# Side-chain changes in an antibody Fv modelled against a DUF4351 protein

The target is a DUF4351 domain-containing protein from unclassified Comamonadaceae.

Target sequence: MTLAERSDTWAQQHQQKGEEKGGGLLLRRLLVRRFGALPSEIVAQITAATWVQLERWAERVLDAASLEEVFRP

Starting Fv, with VH and VL each numbered sequentially: VH: QVQLQQPGAELVKPGASVKLSCKASGYTFTDSAMHWVKQRPGRGLEWIGRIDSDLGTAAYNEKFKSKATLQVDKPSSTAYMQLSSLTSEDSAVYYCARHLFDTNLAFDYWGQGTTLTVSS VL: QAVVTQESALTTSPGETVTLTCRSSTGAIGRFDSANWVQEKPDHLFTGLIGGTSNRVPGVPARFSGSLIGDKAALTITGGQTEDEAIYFCALNYNHIPVFGGGTKLTVL

This is the structural model for those sequences.
């Protein structure tokens, strides 16, 4: 792996982490607006989530009847 | 410095309607929902509903769905609850309580309550 | 319809640790449920203590903590003080609707 390739990979990882943090905060706000107070465990799960998980949950928020439906496998 | 101002008392006749107010200050009103809670002596607290102060959408306790209507006025940072077809069972203290979306801390600040007396 | 049950009254002494509990008639409090705790002092003075089961409202003294113990939500006051004499309500989110318990009168002697 060249120095340039490592630099590109490092920048992509930091951008992805920034996008995951922003997406997590937005998802938390949407969930609170729909479902009211969130359990601490759900907040922690969102904070630790990958972009793929966040996107999947975000797609469910408008149609889900409960938090359990949002976070189903 | 967060304050939720409610009138201290309201006296109304059976069968009438009343609109209770809760004026918020010291924070951004549209970053929150407002909860409404009923207290009768010896009967504890009953959650009536909450309203999103930005979107104006509300969620209700099913028991109160035909009794209460929640509204907000964004320019005045004021939440309202209208109670209809009043009976003596509606005599209670009614509180507003804040829920900031970003902190996920429901009921963090409360108004002092409005004492509603329904009297013939 | 869910019923939320709390101890009606508890007595403690200054410096002692006391735990108040809150349970649902419909079953154990799961990972998708949450508890809020509020304190009522004389003249209808309500203040929030705990949200999301364990998150302290800013400005609330550190002696107040929230947790799950078994199938119940719990409020623990570590080293209780005389000013902690109050009524404590929990609200459990059942199907996204908060349901308040009957309140616990805490006496500090």
């Amino acid at each position: 792996m060249t120095l340039a390739e490592r630099s590109d990979t490092w920048a992509q990882q930091h951008q992805q982490k920034g996008e995951e943090k922003g997406g997590g905060l937005l998802l938390r706000r949407l969930l609170v607006r729909r479902f009211g107070a969130l359990p601490s465990e759900i907040v922690a799960q969102i904070t630790a989530a990958t972009w793929v998980q966040l996107e999947r949950w975000a797609e469910r928020v408008l149609d889900a009847a409960s938090l359990e439906e949002v976070f189903r496998p | 410095q967060v304050q939720l101002q409610q009138p201290g008392a309201e006296l109304v006749k059976p069968g009438a309607s009343v609109k209770l107010s809760c004026k918020a200050s010291g924070y951004t009103f549209t970053d929150s929902a407002m909860h409404w809670v009923k207290q009768r002596p010896g009967r504890g607290l009953e959650w009536i509903g909450r309203i999103d102060s930005d979107l104006g959408t509300a969620a209700y306790n099913e028991k109160f769905k035909s009794k209460a209507t929640l509204q907000v006025d964004k320019p005045s940072s004021t939440a309202y609850m209208q109670l209809s077809s009043l009976t003596s069972e509606d005599s209670a203290v009614y509180y507003c309580a804040r829920h900031l979306f970003d902190t996920n801390l429901a009921f963090d600040y409360w108004g002092q309550g409005t004492t509603l007396t329904v009297s013939s | 319809q869910a019923v939320v049950t709390q101890e009606s009254a508890l007595t403690t002494s200054p410096g002692e640790t006391v735990t108040l509990t809150c349970r649902s008639s419909t079953g154990a409090i799961g990972r998708f449920d949450s508890a809020n705790w509020v304190q009522e002092k004389p003249d209808h003075l309500f203040t929030g203590l705990i949200g999301g089961t364990s998150n302290r409202v800013p400005g609330v003294p550190a002696r107040f903590s929230g947790s799950l113990i078994g199938d119940k939500a719990a409020l623990t006051i570590t080293g209780g003080q005389t000013e902690d004499e109050a009524i404590y309500f929990c609200a459990l989110n059942y199907n996204h609707i908060p349901v308040f318990g009957g309140g616990t009168k805490l006496t500090v002697l």

All structures and binding outcomes described here come from computational prediction, and none is measured.

Step 1. VH F101L, in CDR-H3, is predicted to be neutral for binding. The phenylalanine lies against the helical target residues R29 and R33, while the leucine keeps R29 and trades R33 for V32. Nearby, VH R50 gains a hydrogen bond to the backbone of target R33 and VH D102 a backbone hydrogen bond with target R28, but VL H96 leaves target S66. An arginine has a long hydrocarbon stem beneath its charged tip, so either nonpolar side chain can probably find a suitable surface here. The starting design remains the best design so far.

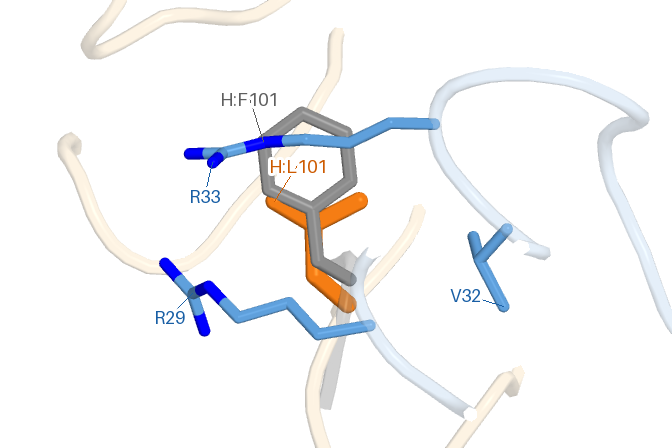
VH F101L beside target R29, V32 and R33, with the old side chain in gray, the new one in orange and the target residues in blue. In every panel, a dashed line is a polar contact in that particular model; only those that persist from model to model count as bonds in the text.

Step 2. For the VH A106W variant, predicted binding to the target persists essentially unchanged. This CDR-H3 alanine only grazes target A37, whereas the tryptophan covers both G36 and A37 in the target's loop, and VH F101 also reaches target V32. In exchange, VH H99 loses its contact with target V32, VH N104 its packing against target L38, and VL S34 its hydrogen bond to the backbone of target A37. The large ring seems to gain contact at its neighbours' expense, and the alanine stays.

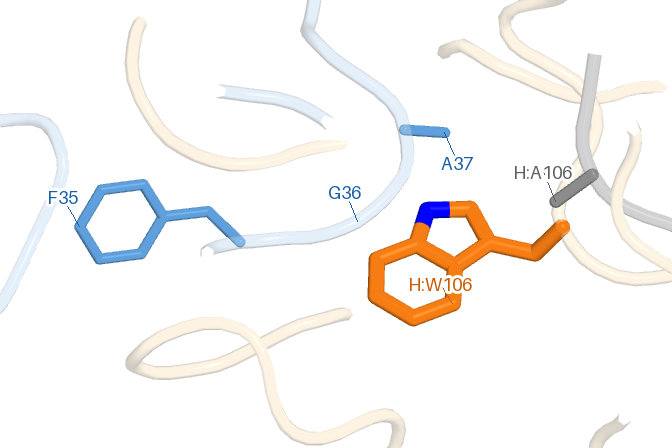
VH A106W with target F35, G36 and A37.

Step 3. In silico, the affinity of the VL N55D variant improves over that of the best design so far. The CDR-L2 asparagine is only just within reach of target S40, but the aspartate forms a hydrogen bond to it, while the backbone hydrogen bond between VL G52 and that serine disappears. A carboxylate is a good acceptor for a serine hydroxyl, which may be why the exchange pays. VL N55D is carried forward.

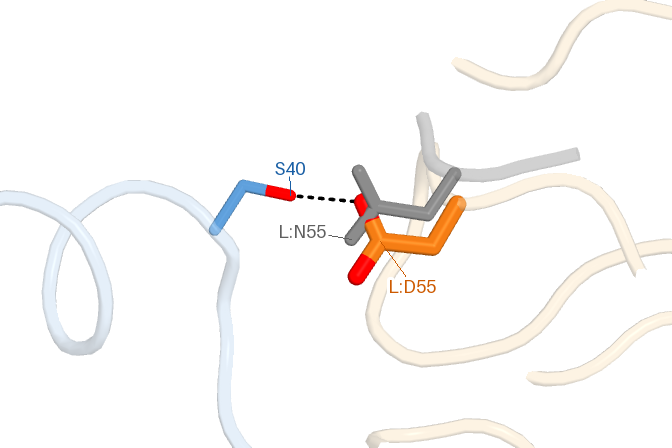
VL N55D with target S40.

Step 4. For VH F101N together with VL N93L, the predicted effect on binding is strongly unfavorable. The asparagine at VH 101 merely brushes target R29, V32 and R33, giving up the ring's close fit against the arginines. In CDR-L3, the leucine settles against target G36 and A37, which VL N93 only skims. Also lost are the salt bridge from VH D31 to target R29, the contact of VH H99 with target V32, and the hydrogen bond from VL S34 to the backbone of target A37. Removing nonpolar bulk from VH 101 is a plausible cause, but the leucine may share the blame. Neither change is kept.

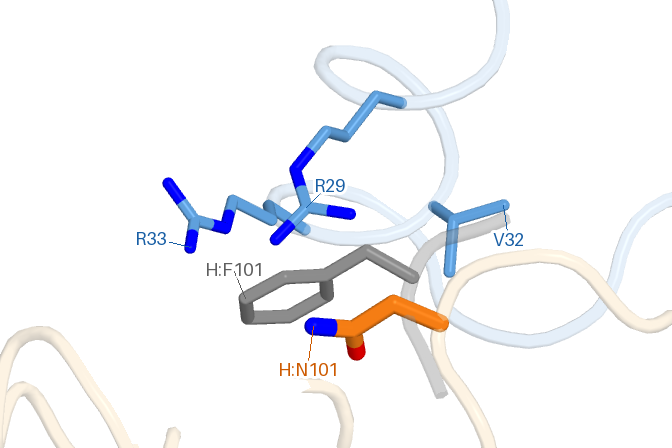
VH F101N with target R29, V32 and R33.

Step 5. The modelled interface after VH F101L, now made in the presence of VL D55, is plausibly as stable as before. Again the leucine rests on target R29 and V32 where the phenylalanine rests on R29 and R33. New hydrogen bonds link the VH T30 backbone with target R29, the VH D102 backbone with target R28, and VH N104 with target S40. Against these gains, VH D54 loses its salt bridge to target R33, and VH H99 draws away from target V32 and G36. The same outcome in both backgrounds suggests that this position does not require an aromatic ring. The phenylalanine is retained.

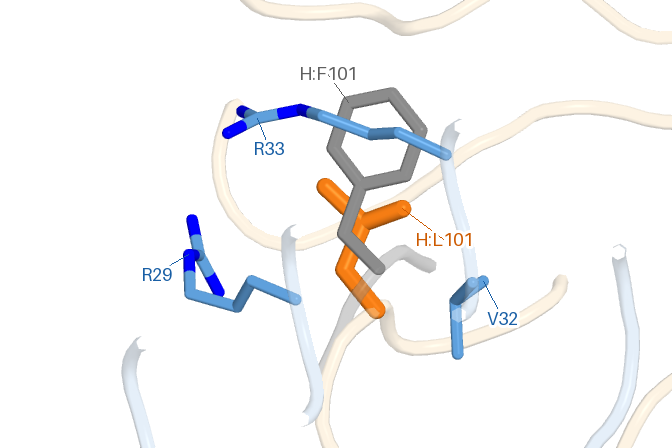
VH F101L, made in the design carrying VL D55, with target R29, V32 and R33.

Step 6. Consider VH N104R, which is predicted to worsen binding greatly. The CDR-H3 asparagine sits against target L38 and hydrogen-bonds to its backbone. With arginine, the complex cannot be modelled reliably, so no new contacts can be described. A short amide suits a close approach to a backbone, whereas a long, positively charged side chain may fit poorly and be repelled by the nearby target R28. This explanation is only an inference, and the asparagine stays.

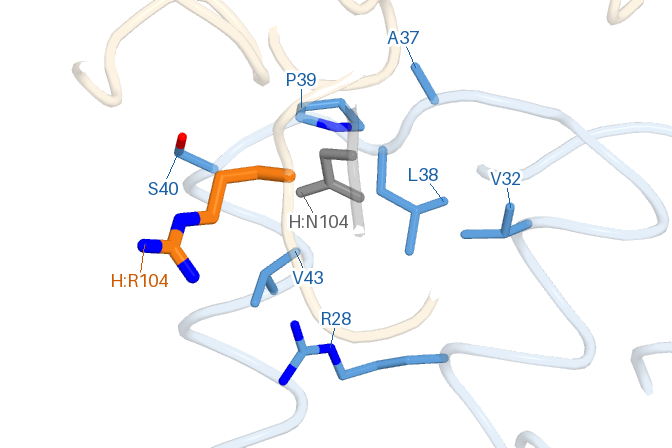
VH N104R among target R28, V32, A37, L38, P39, S40 and V43.

Step 7. VL G52S, in CDR-L2, is expected to be neutral for binding. The glycine makes only glancing contact with target A37, L38 and S40, while the serine hydrogen-bonds to the backbone of L38 and S40. Polar groups must give up water to pair with each other, so new hydrogen bonds can bring little net gain, and that may be the case here. The change is not adopted.

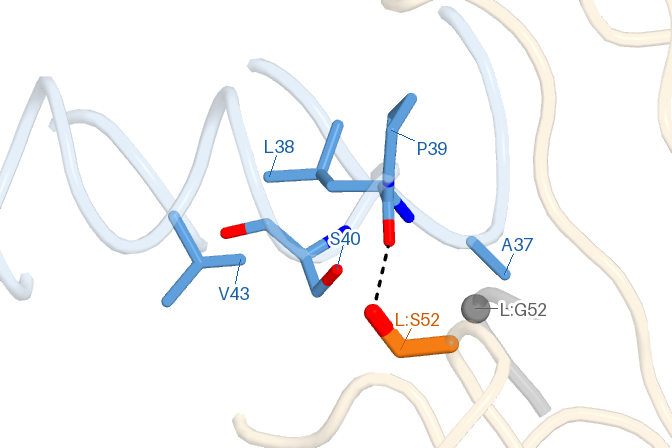
VL G52S with target A37, L38, P39, S40 and V43.

Step 8. For the variant combining VH D31E and VL F32Y, binding to the target probably remains as it is, according to the prediction. In CDR-H1, the glutamate preserves the aspartate's salt bridge to target R29. In CDR-L1, the tyrosine occupies the same largely hydrophobic patch as the phenylalanine, formed by target I42, L67, E68 and F71. Each change conserves the feature that appears to matter, a negative charge in one case and an aromatic ring in the other. The best design so far is unchanged.

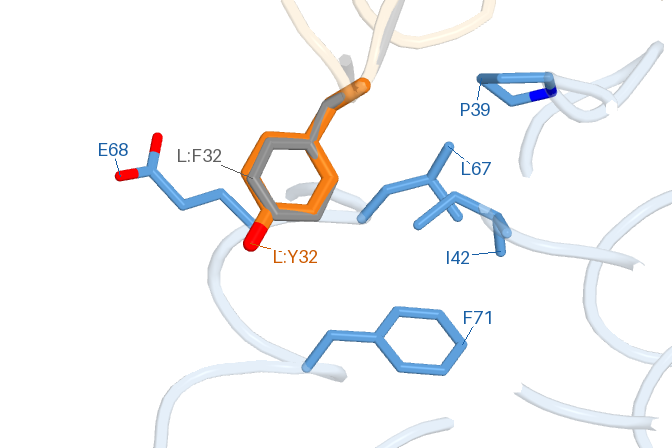
VL F32Y with target P39, I42, L67, E68 and F71.

Step 9. The computed affinity of the VL N93D variant is on par with that of the best design so far. In this background the asparagine lies at the fringe of target F35, G36 and A37, and the aspartate keeps only a faint contact with A37. The two side chains are similar in shape and neither is closely engaged, which may explain why the added charge has so little effect. VL N93 stays.

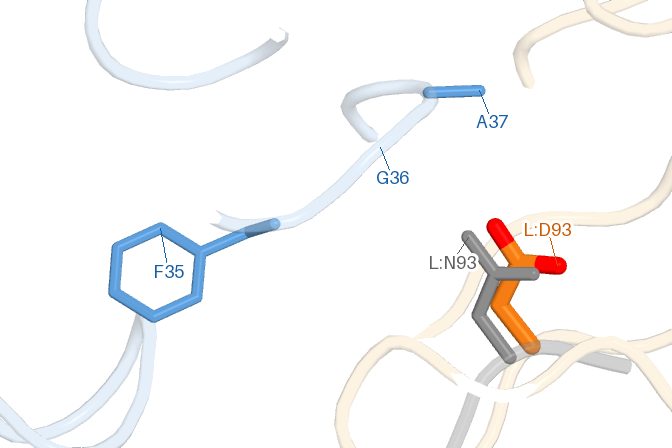
VL N93D with target F35, G36 and A37.

Step 10. For VH F101D paired with VL N95H, the predicted verdict is unfavorable. The aspartate stays against target R29 and forms a salt bridge with it, but gives up the ring's contact with target R33, and VH D102 loses its own bridge to R29. In CDR-L3, VL N95 lightly touches target A65 and S66, while the histidine makes no lasting contact. VH N104 exchanges its hydrogen bond to the target L38 backbone for one to S40 and also meets target V43, and VL G52 regains its backbone bond with target S40. The new acid seems to replace an existing charge pair while sacrificing nonpolar contact, although its effect cannot be separated from that of the histidine. Both changes are discarded.

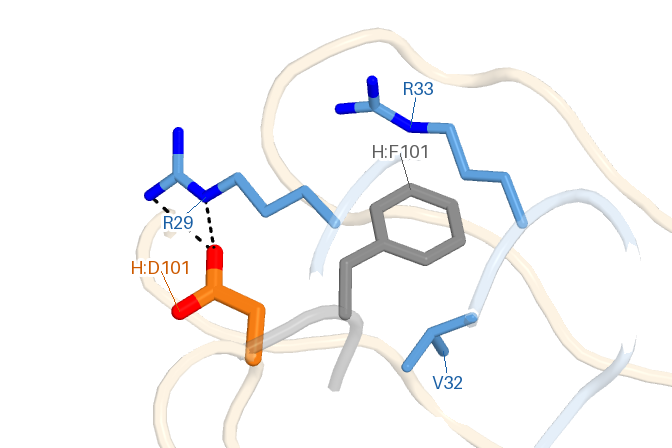
VH F101D with target R29, V32 and R33.

Step 11. After VL H96A, the predicted interface with the target is plausibly more stable. Histidine and alanine at this CDR-L3 position both lie against target F35, and no other contact is gained or lost, so the contacts do not explain the improvement. One possibility is that a methyl group supplies enough nonpolar contact without the need to accommodate a larger, polar ring. VL H96A joins VL N55D in the best design so far.

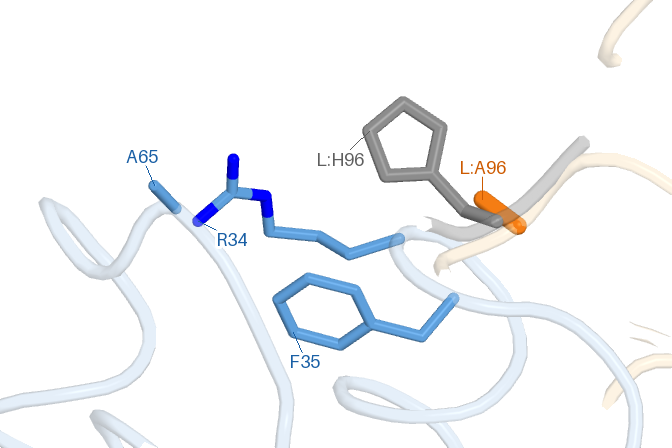
VL H96A with target R34, F35 and A65.

Step 12. Consider VH A106Y, which tends to worsen binding in the prediction. Like the tryptophan of step 2, the tyrosine spreads over target G36 and A37, where the alanine hardly reaches A37. VH N104 and the backbone of VH D102 gain hydrogen bonds to target R28, and VL A96 gains a backbone bond with target F35, but VH H99 loses contact with target V32 and G36. Both aromatic residues thus disturb VH H99, which may cancel or outweigh what they add. Why tyrosine fares worse is unclear, especially as the background differs. The alanine is retained.

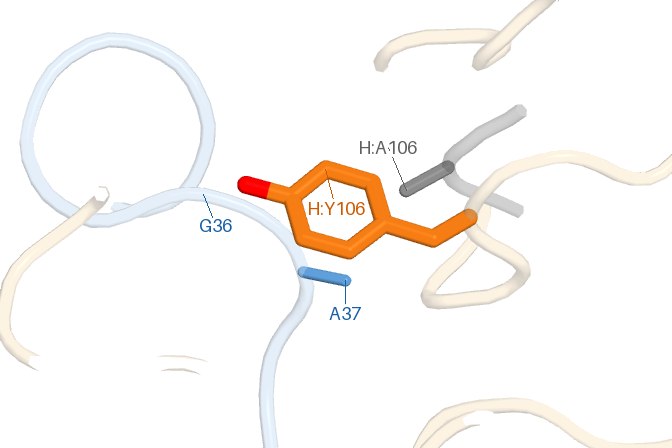
VH A106Y with target G36 and A37.

Step 13. VL D33V together with VL P98V is predicted to be favorable for binding. At VL 33, in CDR-L1, aspartate and valine alike only graze target P39. At VL 98, in CDR-L3, neither proline nor valine holds a contact with the target. The differences appear elsewhere: VH R50 gains hydrogen bonds to the backbone of target V32 and R33, and VL N93 closes in on target G36, while VL F32 loses target F71. The benefit is probably indirect, perhaps through altered loop shape, and cannot be assigned to either change alone. Both are carried forward.

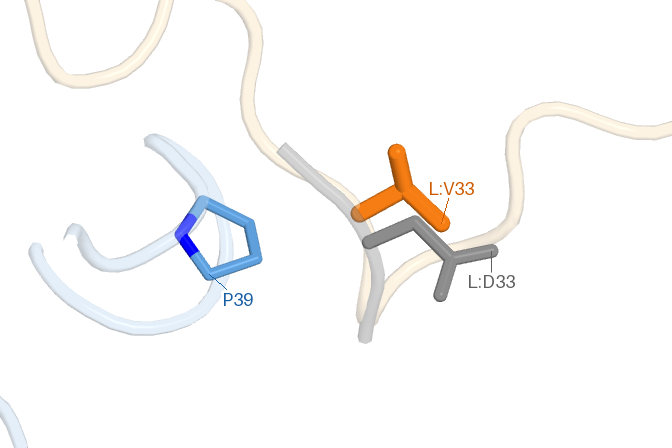
VL D33V with target P39.

Step 14. For the variant with VH L100M and VH F101G, modelled binding to the target probably deteriorates. In CDR-H3, the leucine's marginal contact with target V32 vanishes with methionine, and the glycine only skirts target R28, R29 and V32, with no side chain to lay against the arginines. Target R29 changes partners, losing its salt bridge to VH D31 while gaining one to VH D52 and hydrogen bonds to the backbone of VH T30 and D31. VH R50 loses its bonds to the backbone of target V32 and R33. As in steps 4 and 10, the decline accompanies loss of a large nonpolar residue at VH 101, but again a second change may contribute. Neither is kept.

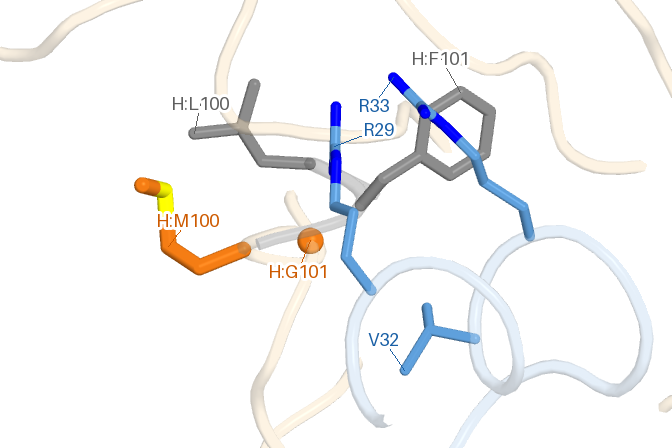
VH F101G and VH L100M with target R29, V32 and R33.

Step 15. In silico, the affinity of the VH M34I variant matches that of the best design so far. Neither side chain at this CDR-H1 position makes sustained contact with the target. Exchanging one hydrophobic residue for another away from the binding surface presumably leaves that surface as it is, and the methionine stays.

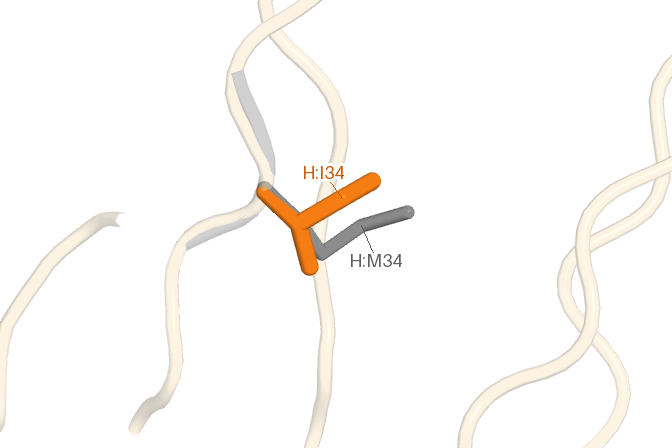
VH M34I, with no target residue near enough to be drawn.

Step 16. For VL Y94D, the prediction is no appreciable effect on binding. The CDR-L3 tyrosine leans on target E68 and hydrogen-bonds to it, whereas the aspartate makes no stable contact, and VL N95 also loses its hydrogen bond to E68. The contacts alone would suggest a decline, so these interactions may contribute little, perhaps because water can satisfy the glutamate equally well. The tyrosine is retained.

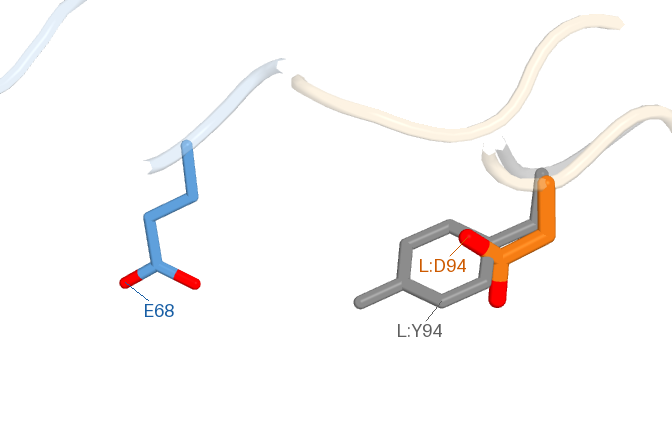
VL Y94D with target E68.

The best design overall is that of step 13, which carries VL D33V, N55D, H96A and P98V with an unchanged VH. It is predicted to bind far better than the starting design, and its interface is modelled with confidence, although the hydrogen bond from VL D55 to target S40 is no longer among its contacts.

Final Fv: VH: QVQLQQPGAELVKPGASVKLSCKASGYTFTDSAMHWVKQRPGRGLEWIGRIDSDLGTAAYNEKFKSKATLQVDKPSSTAYMQLSSLTSEDSAVYYCARHLFDTNLAFDYWGQGTTLTVSS VL: QAVVTQESALTTSPGETVTLTCRSSTGAIGRFVSANWVQEKPDHLFTGLIGGTSDRVPGVPARFSGSLIGDKAALTITGGQTEDEAIYFCALNYNAIVVFGGGTKLTVL

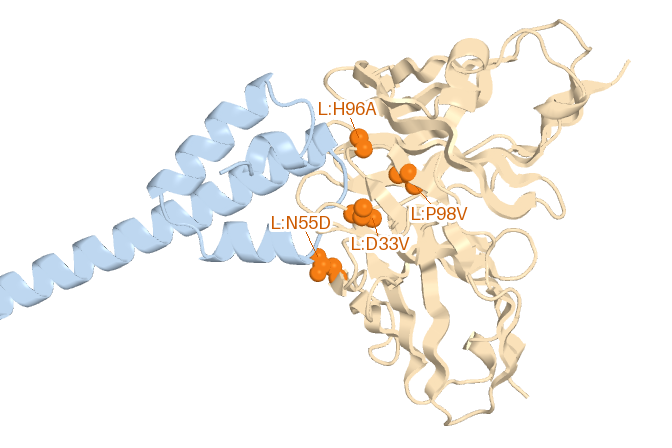
The whole final complex, with the target in pale blue, the binder in pale orange and the side chains that differ from the start as orange spheres.

Against this target, the predictions favor a combination of acids and nonpolar bulk around the arginine-rich helix. VH D31 and D102 pair with target R29, and VH D52 and D54 with target R33. VH L55 and F101 lie along these arginines, while VH H99 meets target V32 and A37. Phenylalanine or leucine serves at VH 101, whereas every variant with a small or polar residue there fares worse, though always alongside another change.

Along the target's stretch from F35 to P39, the predictions favor compact side chains and hydrogen bonds to the backbone, as supplied by VH N104, VL S34, VL N93 and VL A96. Aspartate is preferred to asparagine at VL 55, near target S40. Farther along, VL R31 pairs with target E41 and Q45, and an aromatic residue at VL 32 covers target I42 and L67, while the hydrogen bonds to target E68 appear dispensable. The valines at VL 33 and 98 are favored as a pair. The predictions argue most clearly against arginine at VH 104, and they give no reason to put an aromatic ring at VH 106, where added contact comes at the cost of neighbouring interactions.